# Mutating a minibinder against a FadR-family regulator

The target was a DNA-binding transcriptional regulator of the FadR family from Brevibacterium, possibly just one domain of the protein. The site was a largely nonpolar patch, formed by a loop and neighbouring helices and edged with polar side chains.

Target sequence: MTRQEFSPDSAVATNAFEETLAKLLRALSIGTYLVGDKLPPERDLATALRVSRATLRVALQELREAGIVKVSRGRYGGTEVVRLPSEHAPGAAPVSDEELDDALRFRELLEREAARLAAEADMSAEQRRRIDELRRTCADAPLDQYRAYDSRFHIAIAELAGIPSLTRAITENRAQVNAMLDRIPMMAANLDHANDQHHALVDSILNGDAEAAAALAADHARGTETILRGFLEQEGR

Starting 70-residue minibinder: GRVIYPIIYFEDMDPELAKQLFKVLRLLAEETREGREKAYEELKKLYKEYDGPEREFINEYLKEVKQALQ

Co-folded model of the target and the binder:
Amino acid sequence: MTRQEFSPDSAVATNAFEETLAKLLRALSIGTYLVGDKLPPERDLATALRVSRATLRVALQELREAGIVKVSRGRYGGTEVVRLPSEHAPGAAPVSDEELDDALRFRELLEREAARLAAEADMSAEQRRRIDELRRTCADAPLDQYRAYDSRFHIAIAELAGIPSLTRAITENRAQVNAMLDRIPMMAANLDHANDQHHALVDSILNGDAEAAAALAADHARGTETILRGFLEQEGR
Amino acid sequence: GRVIYPIIYFEDMDPELAKQLFKVLRLLAEETREGREKAYEELKKLYKEYDGPEREFINEYLKEVKQALQ
């Protein structure tokens, strides 16, 4: 009875749920799962996220109630993404100037070197077709899903470098920057430029032109930096 | 007809225009009809003040906001 008067497990369970939900939302934000994709079976997903299956079920139920996923029962059922969480509440925390500068400078470094290494990679025919397919799919993405498709595309480029720690760094950095970008309206005029840059970037990678690929990736990252700094700098006024 | 450009981006345009376009983006971020209407009026003013590639960029924003008001 005495040691049963308090239990820290409630606080731990709440933190585990919030962490699990955050991991799922992050995965959606960077295009790990896009609309129409099925999530892995719950056992595999729980293992990948390093959470209990019970906690994962509660987090998935939250996503279902928010209309982000749907669940089908039966032998061929599963959990399917039906909408991306593109309308985050305005409660996204303000970003300090130092945090913004750090994230954007790291993004440029990571993306430049990933593109350079991708252009140097010994790609299979399937890898070459996949990169171009991802480019085309991103160009055709709905405006409200573009950022997730864009992230899937650039992370796939990073994977060609064959350095898992680089892929993890880019994945984490893109999730961080996407959260900052969530409040900025997507304008088609801005995407035309980005899609042209994607086309040139893929051409350079497929041609093995490492220095062109690096330069194009860096220029592309600076475009995002200009918009993000300009939008956020004046927000505090 | 074919339009002869240069394409202009935020970092290359008149800094004052860029500042006003970020104001427009914040109006659009409100996700209200009033915000879209104010953005449209600001863009029309800017369209009259600029020529060349900057005016063309403003026109692309005008088209998108006008469509969103329909």

In the starting model, the binder's first helix lay against target Pro185, Met187, Ile227 and Phe231. Its third helix met the target from Met187 to Asn190, and an early loop reached His193. Residues numbered above 70 always belong to the target.

Nothing here was assayed: the structures were predicted, and each outcome came from scoring the modelled interface. Every trial mutated the best design so far, called the template, and was compared with it.

## Trial 1: Leu25 to Tyr

Changing Leu25 to Tyr gave a design far inferior by the score. In the binder's first helix, the leucine had nestled against target Pro185, Met187 and Phe231. The variant could not be placed reliably, so its contacts were unknown, but a bulky ring with a hydroxyl probably suited this nonpolar spot poorly.

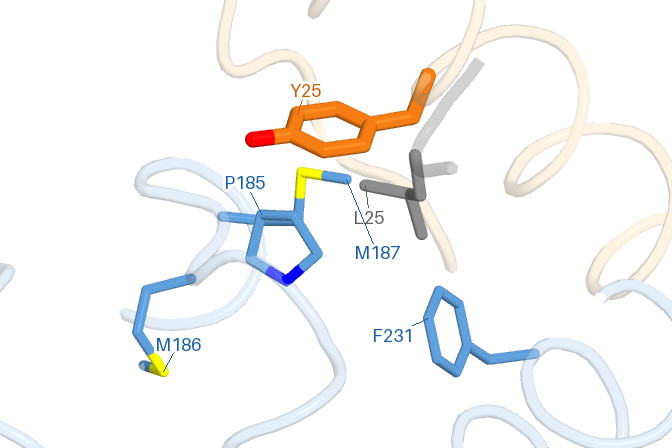
Leu25 to Tyr near Pro185, Met187 and Phe231, with the old side chain gray, the new one orange and target residues blue. Dashes in these pictures mark polar contacts in a single prediction; the description keeps to bonds found in a majority of the models.

## Trial 2: Lys19 to Pro, Phe22 to Met, Arg26 to His, Glu64 to Val

Together, Lys19 to Pro, Phe22 to Met, Arg26 to His and Glu64 to Val were expected to make a much weaker binder. Lys19 had touched target Gln234, Phe22 had covered Ile227, Gly230 and Phe231, and Arg26 had hydrogen-bonded to Gln234 and the Phe231 backbone. Glu64, in the third helix, had bonded to the target backbone as well. With so much disturbed and no dependable pose, no single cause stood out.

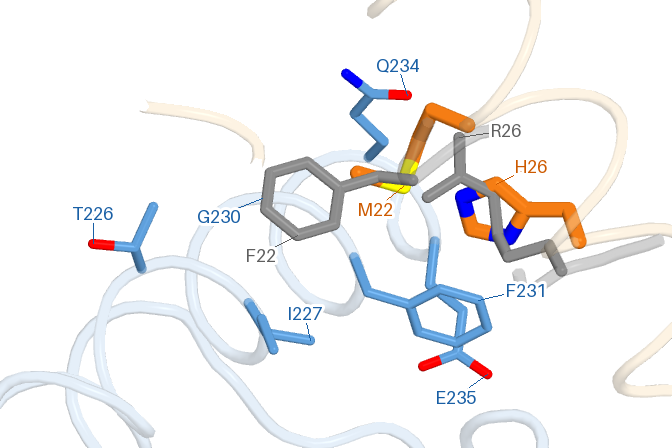
Arg26 to His and Phe22 to Met, with target Ile227, Gly230, Phe231 and Gln234.

## Trial 3: Tyr9 to Leu, Glu11 to Arg, Leu25 to Ser, Glu64 to Lys

The score fell steeply with Tyr9 to Leu, Glu11 to Arg, Leu25 to Ser and Glu64 to Lys. In the binder's early loop, Tyr9 had rested on target His193, while Glu11 only grazed Thr226. Serine offered little of Leu25's nonpolar surface, and lysine reversed Glu64's charge. Either might explain why no clear binding mode emerged.

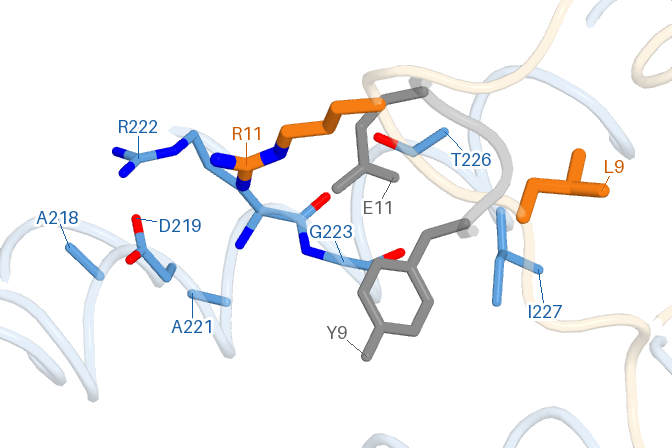
Glu11 to Arg and Tyr9 to Leu, overlaid on the template's pose near target Asp219, Arg222 and Thr226.

## Trial 4: Tyr9 to Val, Lys23 to Pro, Arg26 to Phe, Leu28 to Asn

A much weaker binder was predicted for Tyr9 to Val, Lys23 to Pro, Arg26 to Phe and Leu28 to Asn. Lys23 had made no lasting target contact, but proline tends to break helices. Phenylalanine could not supply Arg26's side-chain hydrogen bonds, and asparagine put a polar group where Leu28 had met target Pro185 and Met187. The pose was uncertain and these effects inseparable.

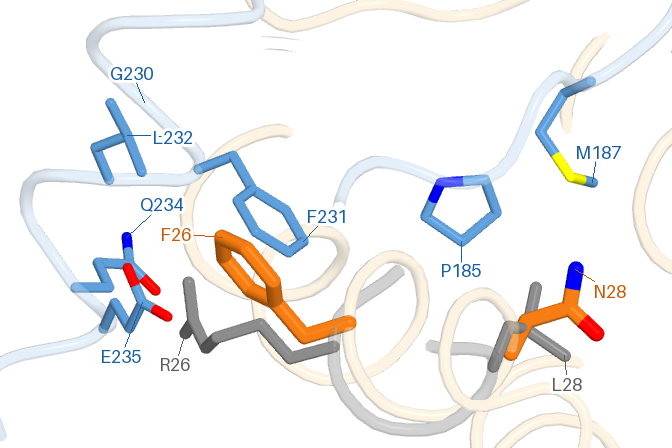
Arg26 to Phe and Leu28 to Asn, overlaid on the template's pose near target Pro185, Met187, Phe231 and Gln234.

## Trial 5: Glu64 to Met

On its own, Glu64 to Met was far inferior by the score. The glutamate had lain against target Met187 and Ala188 and hydrogen-bonded to the backbone of Ala188 and Ala189. Backbone NH groups near the start of a helix often welcome a carboxylate. Methionine has similar reach but accepts such bonds poorly, which may be why the model found no convincing pose.

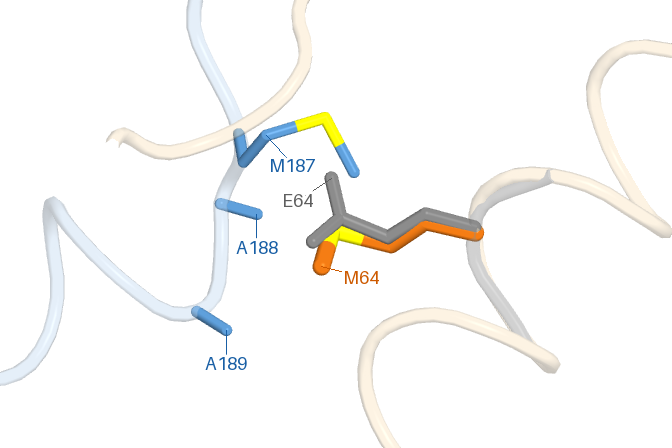
Glu64 to Met, overlaid on the template's pose beside target Met187, Ala188 and Ala189.

## Trial 6: Tyr9 to Trp, Lys19 to Arg, Leu28 to Phe, Glu64 to Ile

Combining Tyr9 to Trp, Lys19 to Arg, Leu28 to Phe and Glu64 to Ile left an expected binder much weaker than the template. Larger rings replaced side chains that had met target His193 and Pro185, and position 19, previously near Arg237, stayed positive. The variant's placement was unreliable, and losing Glu64's hydrogen bonds was again a plausible contributor.

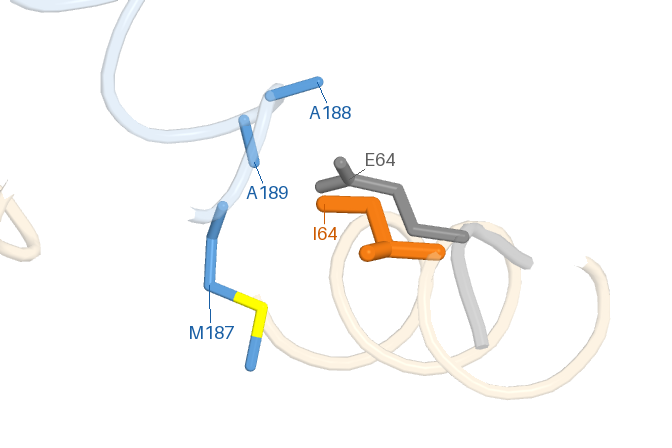
Glu64 to Ile beside target Met187, Ala188 and Ala189.

## Trial 7: Tyr9 to Lys, Phe57 to Ala, Glu60 to Asp, Tyr61 to Phe

Tyr9 to Lys, Phe57 to Ala, Glu60 to Asp and Tyr61 to Phe scored far below the template. In the third helix, Phe57 and Glu60 had only brushed the target, whereas Tyr61 had leaned on Met187 and Ala189 and hydrogen-bonded to Asn190. Phenylalanine lacks the hydroxyl that presumably made that bond, although the grouped mutations and unresolved pose left the cause open.

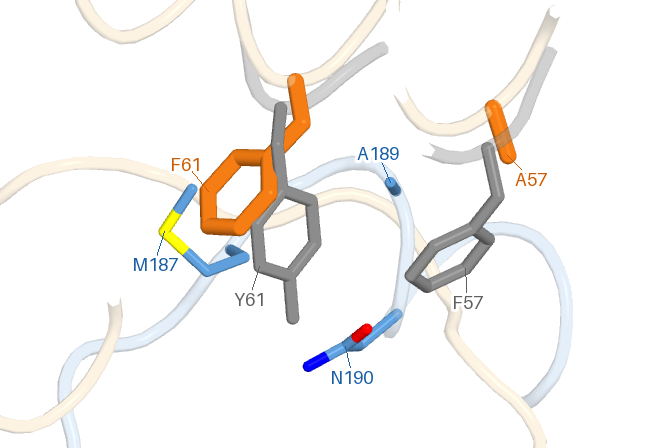
Tyr61 to Phe and Phe57 to Ala, overlaid on the template's pose near target Met187, Ala189 and Asn190.

## Trial 8: Tyr9 to Lys, Glu11 to Thr, Ala29 to His, Phe57 to Met

With Tyr9 to Lys, Glu11 to Thr, Ala29 to His and Phe57 to Met, predicted binding became much weaker. Glu11 and Phe57 had been marginal contacts, but Ala29, in the first helix, had sat directly against target Pro185. A histidine ring may not have fitted there, though no trustworthy pose was available to check.

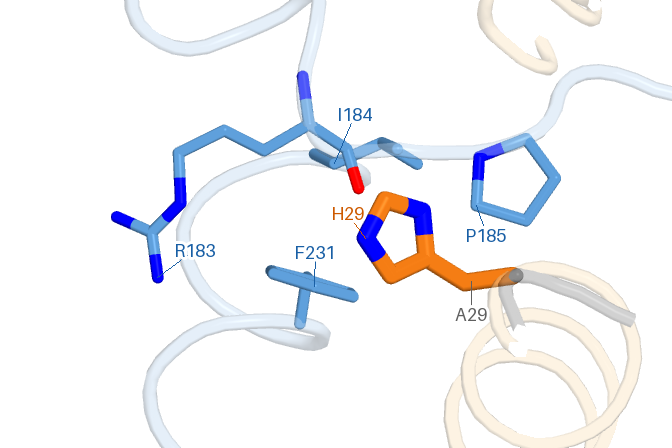
Ala29 to His near target Arg183, Pro185 and Phe231.

## Trial 9: Glu64 to Val

Glu64 to Val alone was far inferior by the score. Valine's side chain cannot hydrogen-bond to the backbone of target Ala188 and Ala189, and the model again failed to settle on a pose. This mutation could therefore have accounted for the result of trial 2 by itself.

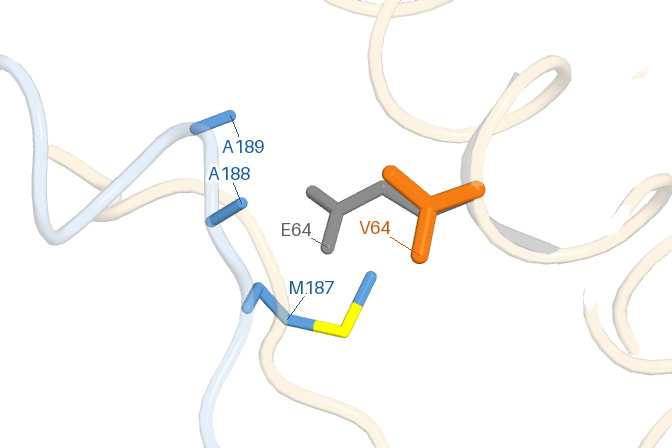
Glu64 to Val, overlaid on the template's pose beside target Met187, Ala188 and Ala189.

## Trial 10: Glu11 to Lys, Leu25 to Val, Arg26 to Gln, Glu64 to Val

The variant carrying Glu11 to Lys, Leu25 to Val, Arg26 to Gln and Glu64 to Val was expected to bind much more weakly. It shortened two side chains that had met target Phe231, and its pose was indeterminate. Because Glu64 to Val was so costly alone, little could be learned about the other mutations.

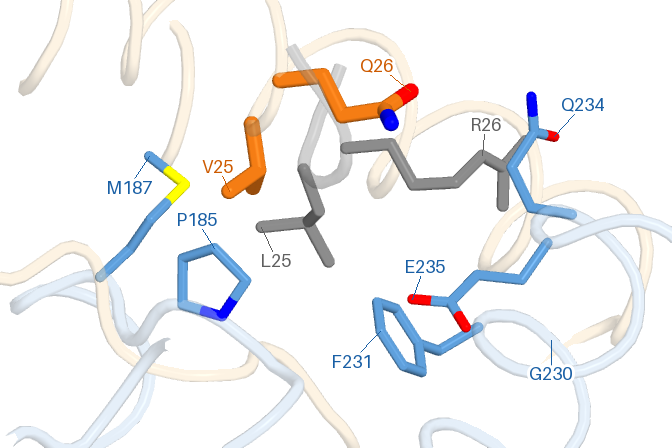
Arg26 to Gln and Leu25 to Val near target Pro185, Met187, Phe231 and Gln234.

## Trial 11: Tyr9 to Met, Leu25 to Pro, Tyr61 to Lys, Glu64 to Pro

Tyr9 to Met, Leu25 to Pro, Tyr61 to Lys and Glu64 to Pro produced a far inferior score. Three side chains that had surrounded target Met187 were replaced, and prolines entered both contacting helices. Lost packing and distorted helices were both likely reasons why no credible complex was predicted.

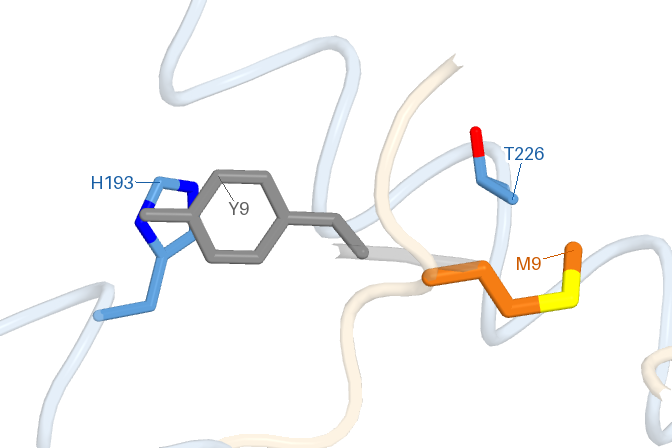
Tyr9 to Met, overlaid on the template's pose near target His193 and Thr226.

## Trial 12: Ala29 to Ile

A much weaker binder was expected from Ala29 to Ile. Alanine's methyl group had touched target Pro185, and isoleucine kept that nonpolar character while adding bulk. The absence of a well-defined pose suggested too little room. The starting design was still the template.

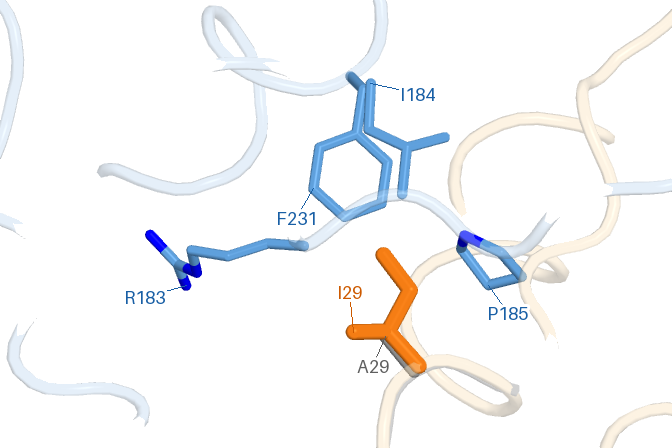
Ala29 to Ile, overlaid on the template's pose near target Arg183, Pro185 and Phe231.

## Trial 13: Gly1 to Ser

Gly1 to Ser was far superior by the score. Neither residue, at the binder's N-terminus, made steady contact with the target. Elsewhere, Tyr9 gained packing against target Asn190 and Gly223, and Phe10 against Asn190, while Lys19 left Gln234 and Phe22 left Phe231. The contacts did not explain how so remote a mutation had this effect. The Ser1 design became the template.

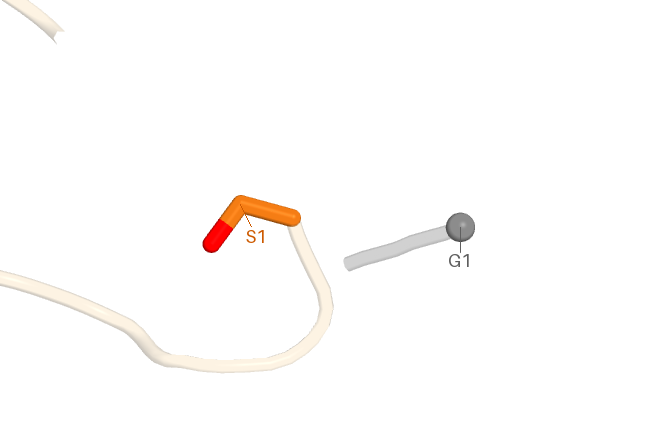
Gly1 to Ser, with the old binder overlaid on the new pose and no target residue near enough to draw.

## Trial 14: Ala29 to Val

Ala29 to Val was predicted to weaken binding greatly. In the new template, the alanine touched both target Pro185 and Phe231. Valine adds just two methyl groups, yet the variant could not be docked with confidence. Together with the histidine and isoleucine variants, this pointed to a tight space, although branched valine and isoleucine also favor helices less than alanine does.

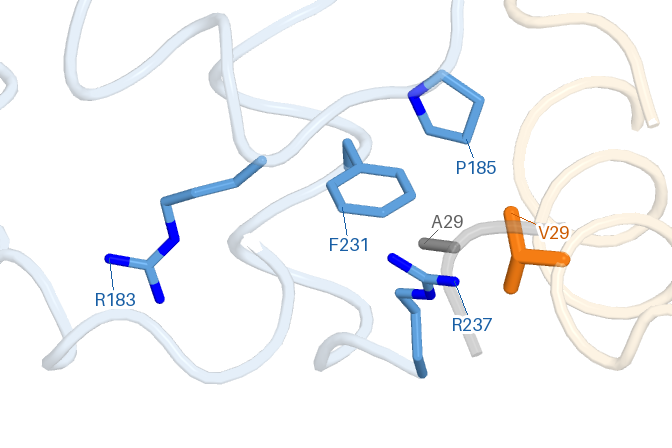
Ala29 to Val near target Arg183, Pro185 and Phe231.

## Trial 15: Tyr61 to Val

The score was far inferior after Tyr61 to Val. The tyrosine had spanned target Met187, Ala189 and Asn190, hydrogen-bonding to the last. Valine offered neither that reach nor a polar tip, and no reliable pose remained. This single mutation supported Tyr61's importance without separating the roles of its ring and hydroxyl.

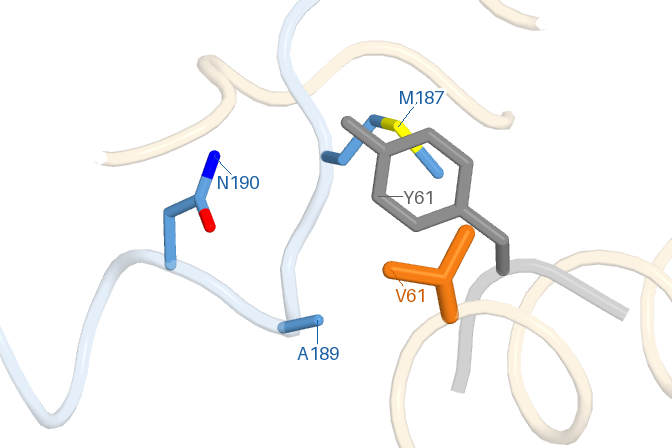
Tyr61 to Val beside target Met187, Ala189 and Asn190.

## Trial 16: Tyr9 to Gly, Glu11 to Arg, Ala18 to Arg, Glu60 to Gln

Tyr9 to Gly, Glu11 to Arg, Ala18 to Arg and Glu60 to Gln together gave an expected stronger binder. Glu11 had touched and hydrogen-bonded to target Thr226. Arg11 instead formed a salt bridge with Asp219, bonded to its backbone, and lay along Thr226 and Arg222, despite the latter's like charge.

Gly9 gave up the tyrosine's packing on Asn190, His193 and Gly223, keeping only a faint touch on His193. Arg18, previously an alanine with no steady contact, grazed Thr226, and Gln60 loosened the contact with Ala189. Binder Ile7 also lost Asp196, and Leu25 lost Ile227.

The salt bridge was a plausible source of the gain, but Arg11 was never tested alone and had not rescued trial 3. All four mutations were carried into the template.

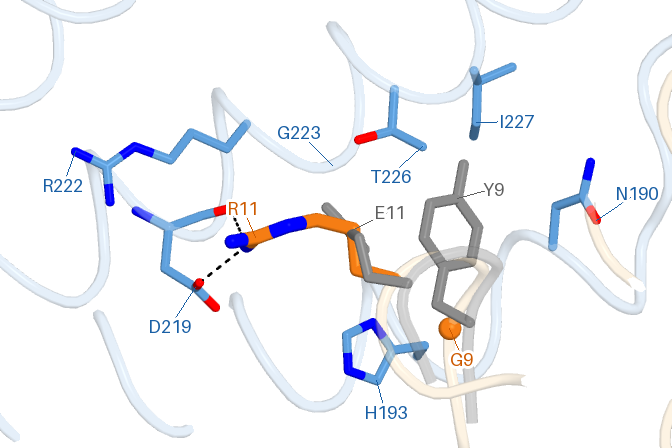
Glu11 to Arg and Tyr9 to Gly near target His193, Asp219, Arg222 and Thr226.

## Trial 17: Arg26 to Lys, Glu31 to Asn, Tyr61 to Gln, Val65 to Leu

Arg26 to Lys, Glu31 to Asn, Tyr61 to Gln and Val65 to Leu were jointly far inferior by the score, and the binder shifted on the target. Lys26 touched target Gln234 and Glu235 but lacked arginine's hydrogen bonds to the Gly230 and Phe231 backbone. Asn31, in a loop, lost the glutamate's bond to His88. Gln61 kept Met187 and bonded to the Ala188 backbone instead of Asn190, while Leu65 lost valine's slight contact with Met187.

The unchanged Glu64 also lost Met187 and its bond to Ala189. New packing by Phe22 and Phe57 apparently did not compensate for these scattered losses.

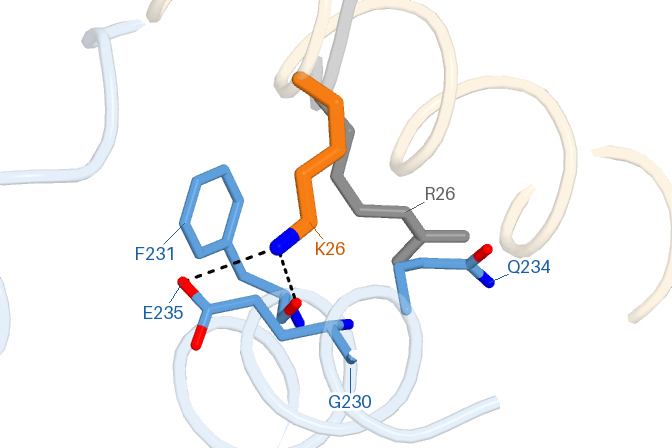
Arg26 to Lys near target Gly230, Phe231, Gln234 and Glu235.

## The overall best design

The trial 16 design was the best, far superior to the start by the score and with a confidently predicted interface. It carried Gly1 to Ser, Tyr9 to Gly, Glu11 to Arg, Ala18 to Arg and Glu60 to Gln.

Final sequence: SRVIYPIIGFRDMDPELRKQLFKVLRLLAEETREGREKAYEELKKLYKEYDGPEREFINQYLKEVKQALQ

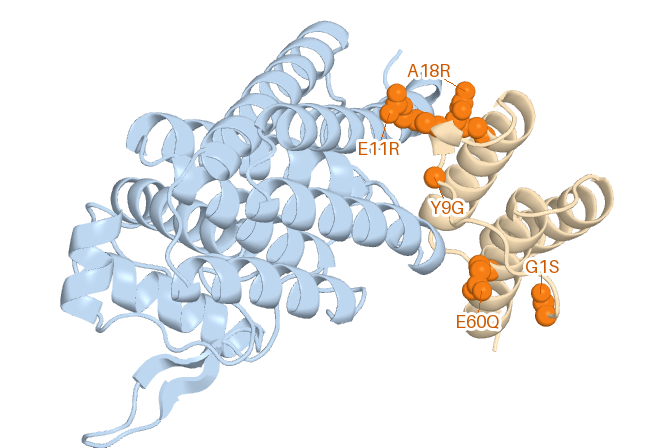
The final complex, with the target pale blue, the binder pale orange and side chains that differ from the start as orange spheres.

## What this target wants from a binder

The predictions favored close nonpolar packing on target Pro185, Met187 and Phe231, supplied by binder Leu25, Leu28 and a small Ala29, with aromatic Phe10 and Phe22 covering Ile227. Around this patch they favored well-placed polar groups: a carboxylate at 64 for the Ala188 and Ala189 backbone, and tyrosine at 61 for Met187 and Asn190. Arg26 against the Gly230 and Phe231 backbone, Glu31 against His88 and Arg11 against Asp219 also suited the model, though none was varied alone. Position 9 did not need a ring in the final design, and Ser1 helped for unexplained reasons.

Single mutations argued against a tyrosine at 25, added bulk at 29, a small nonpolar residue at 61 and nonpolar replacements at 64. Prolines within the contacting helices also seemed best avoided, though they appeared only alongside other mutations.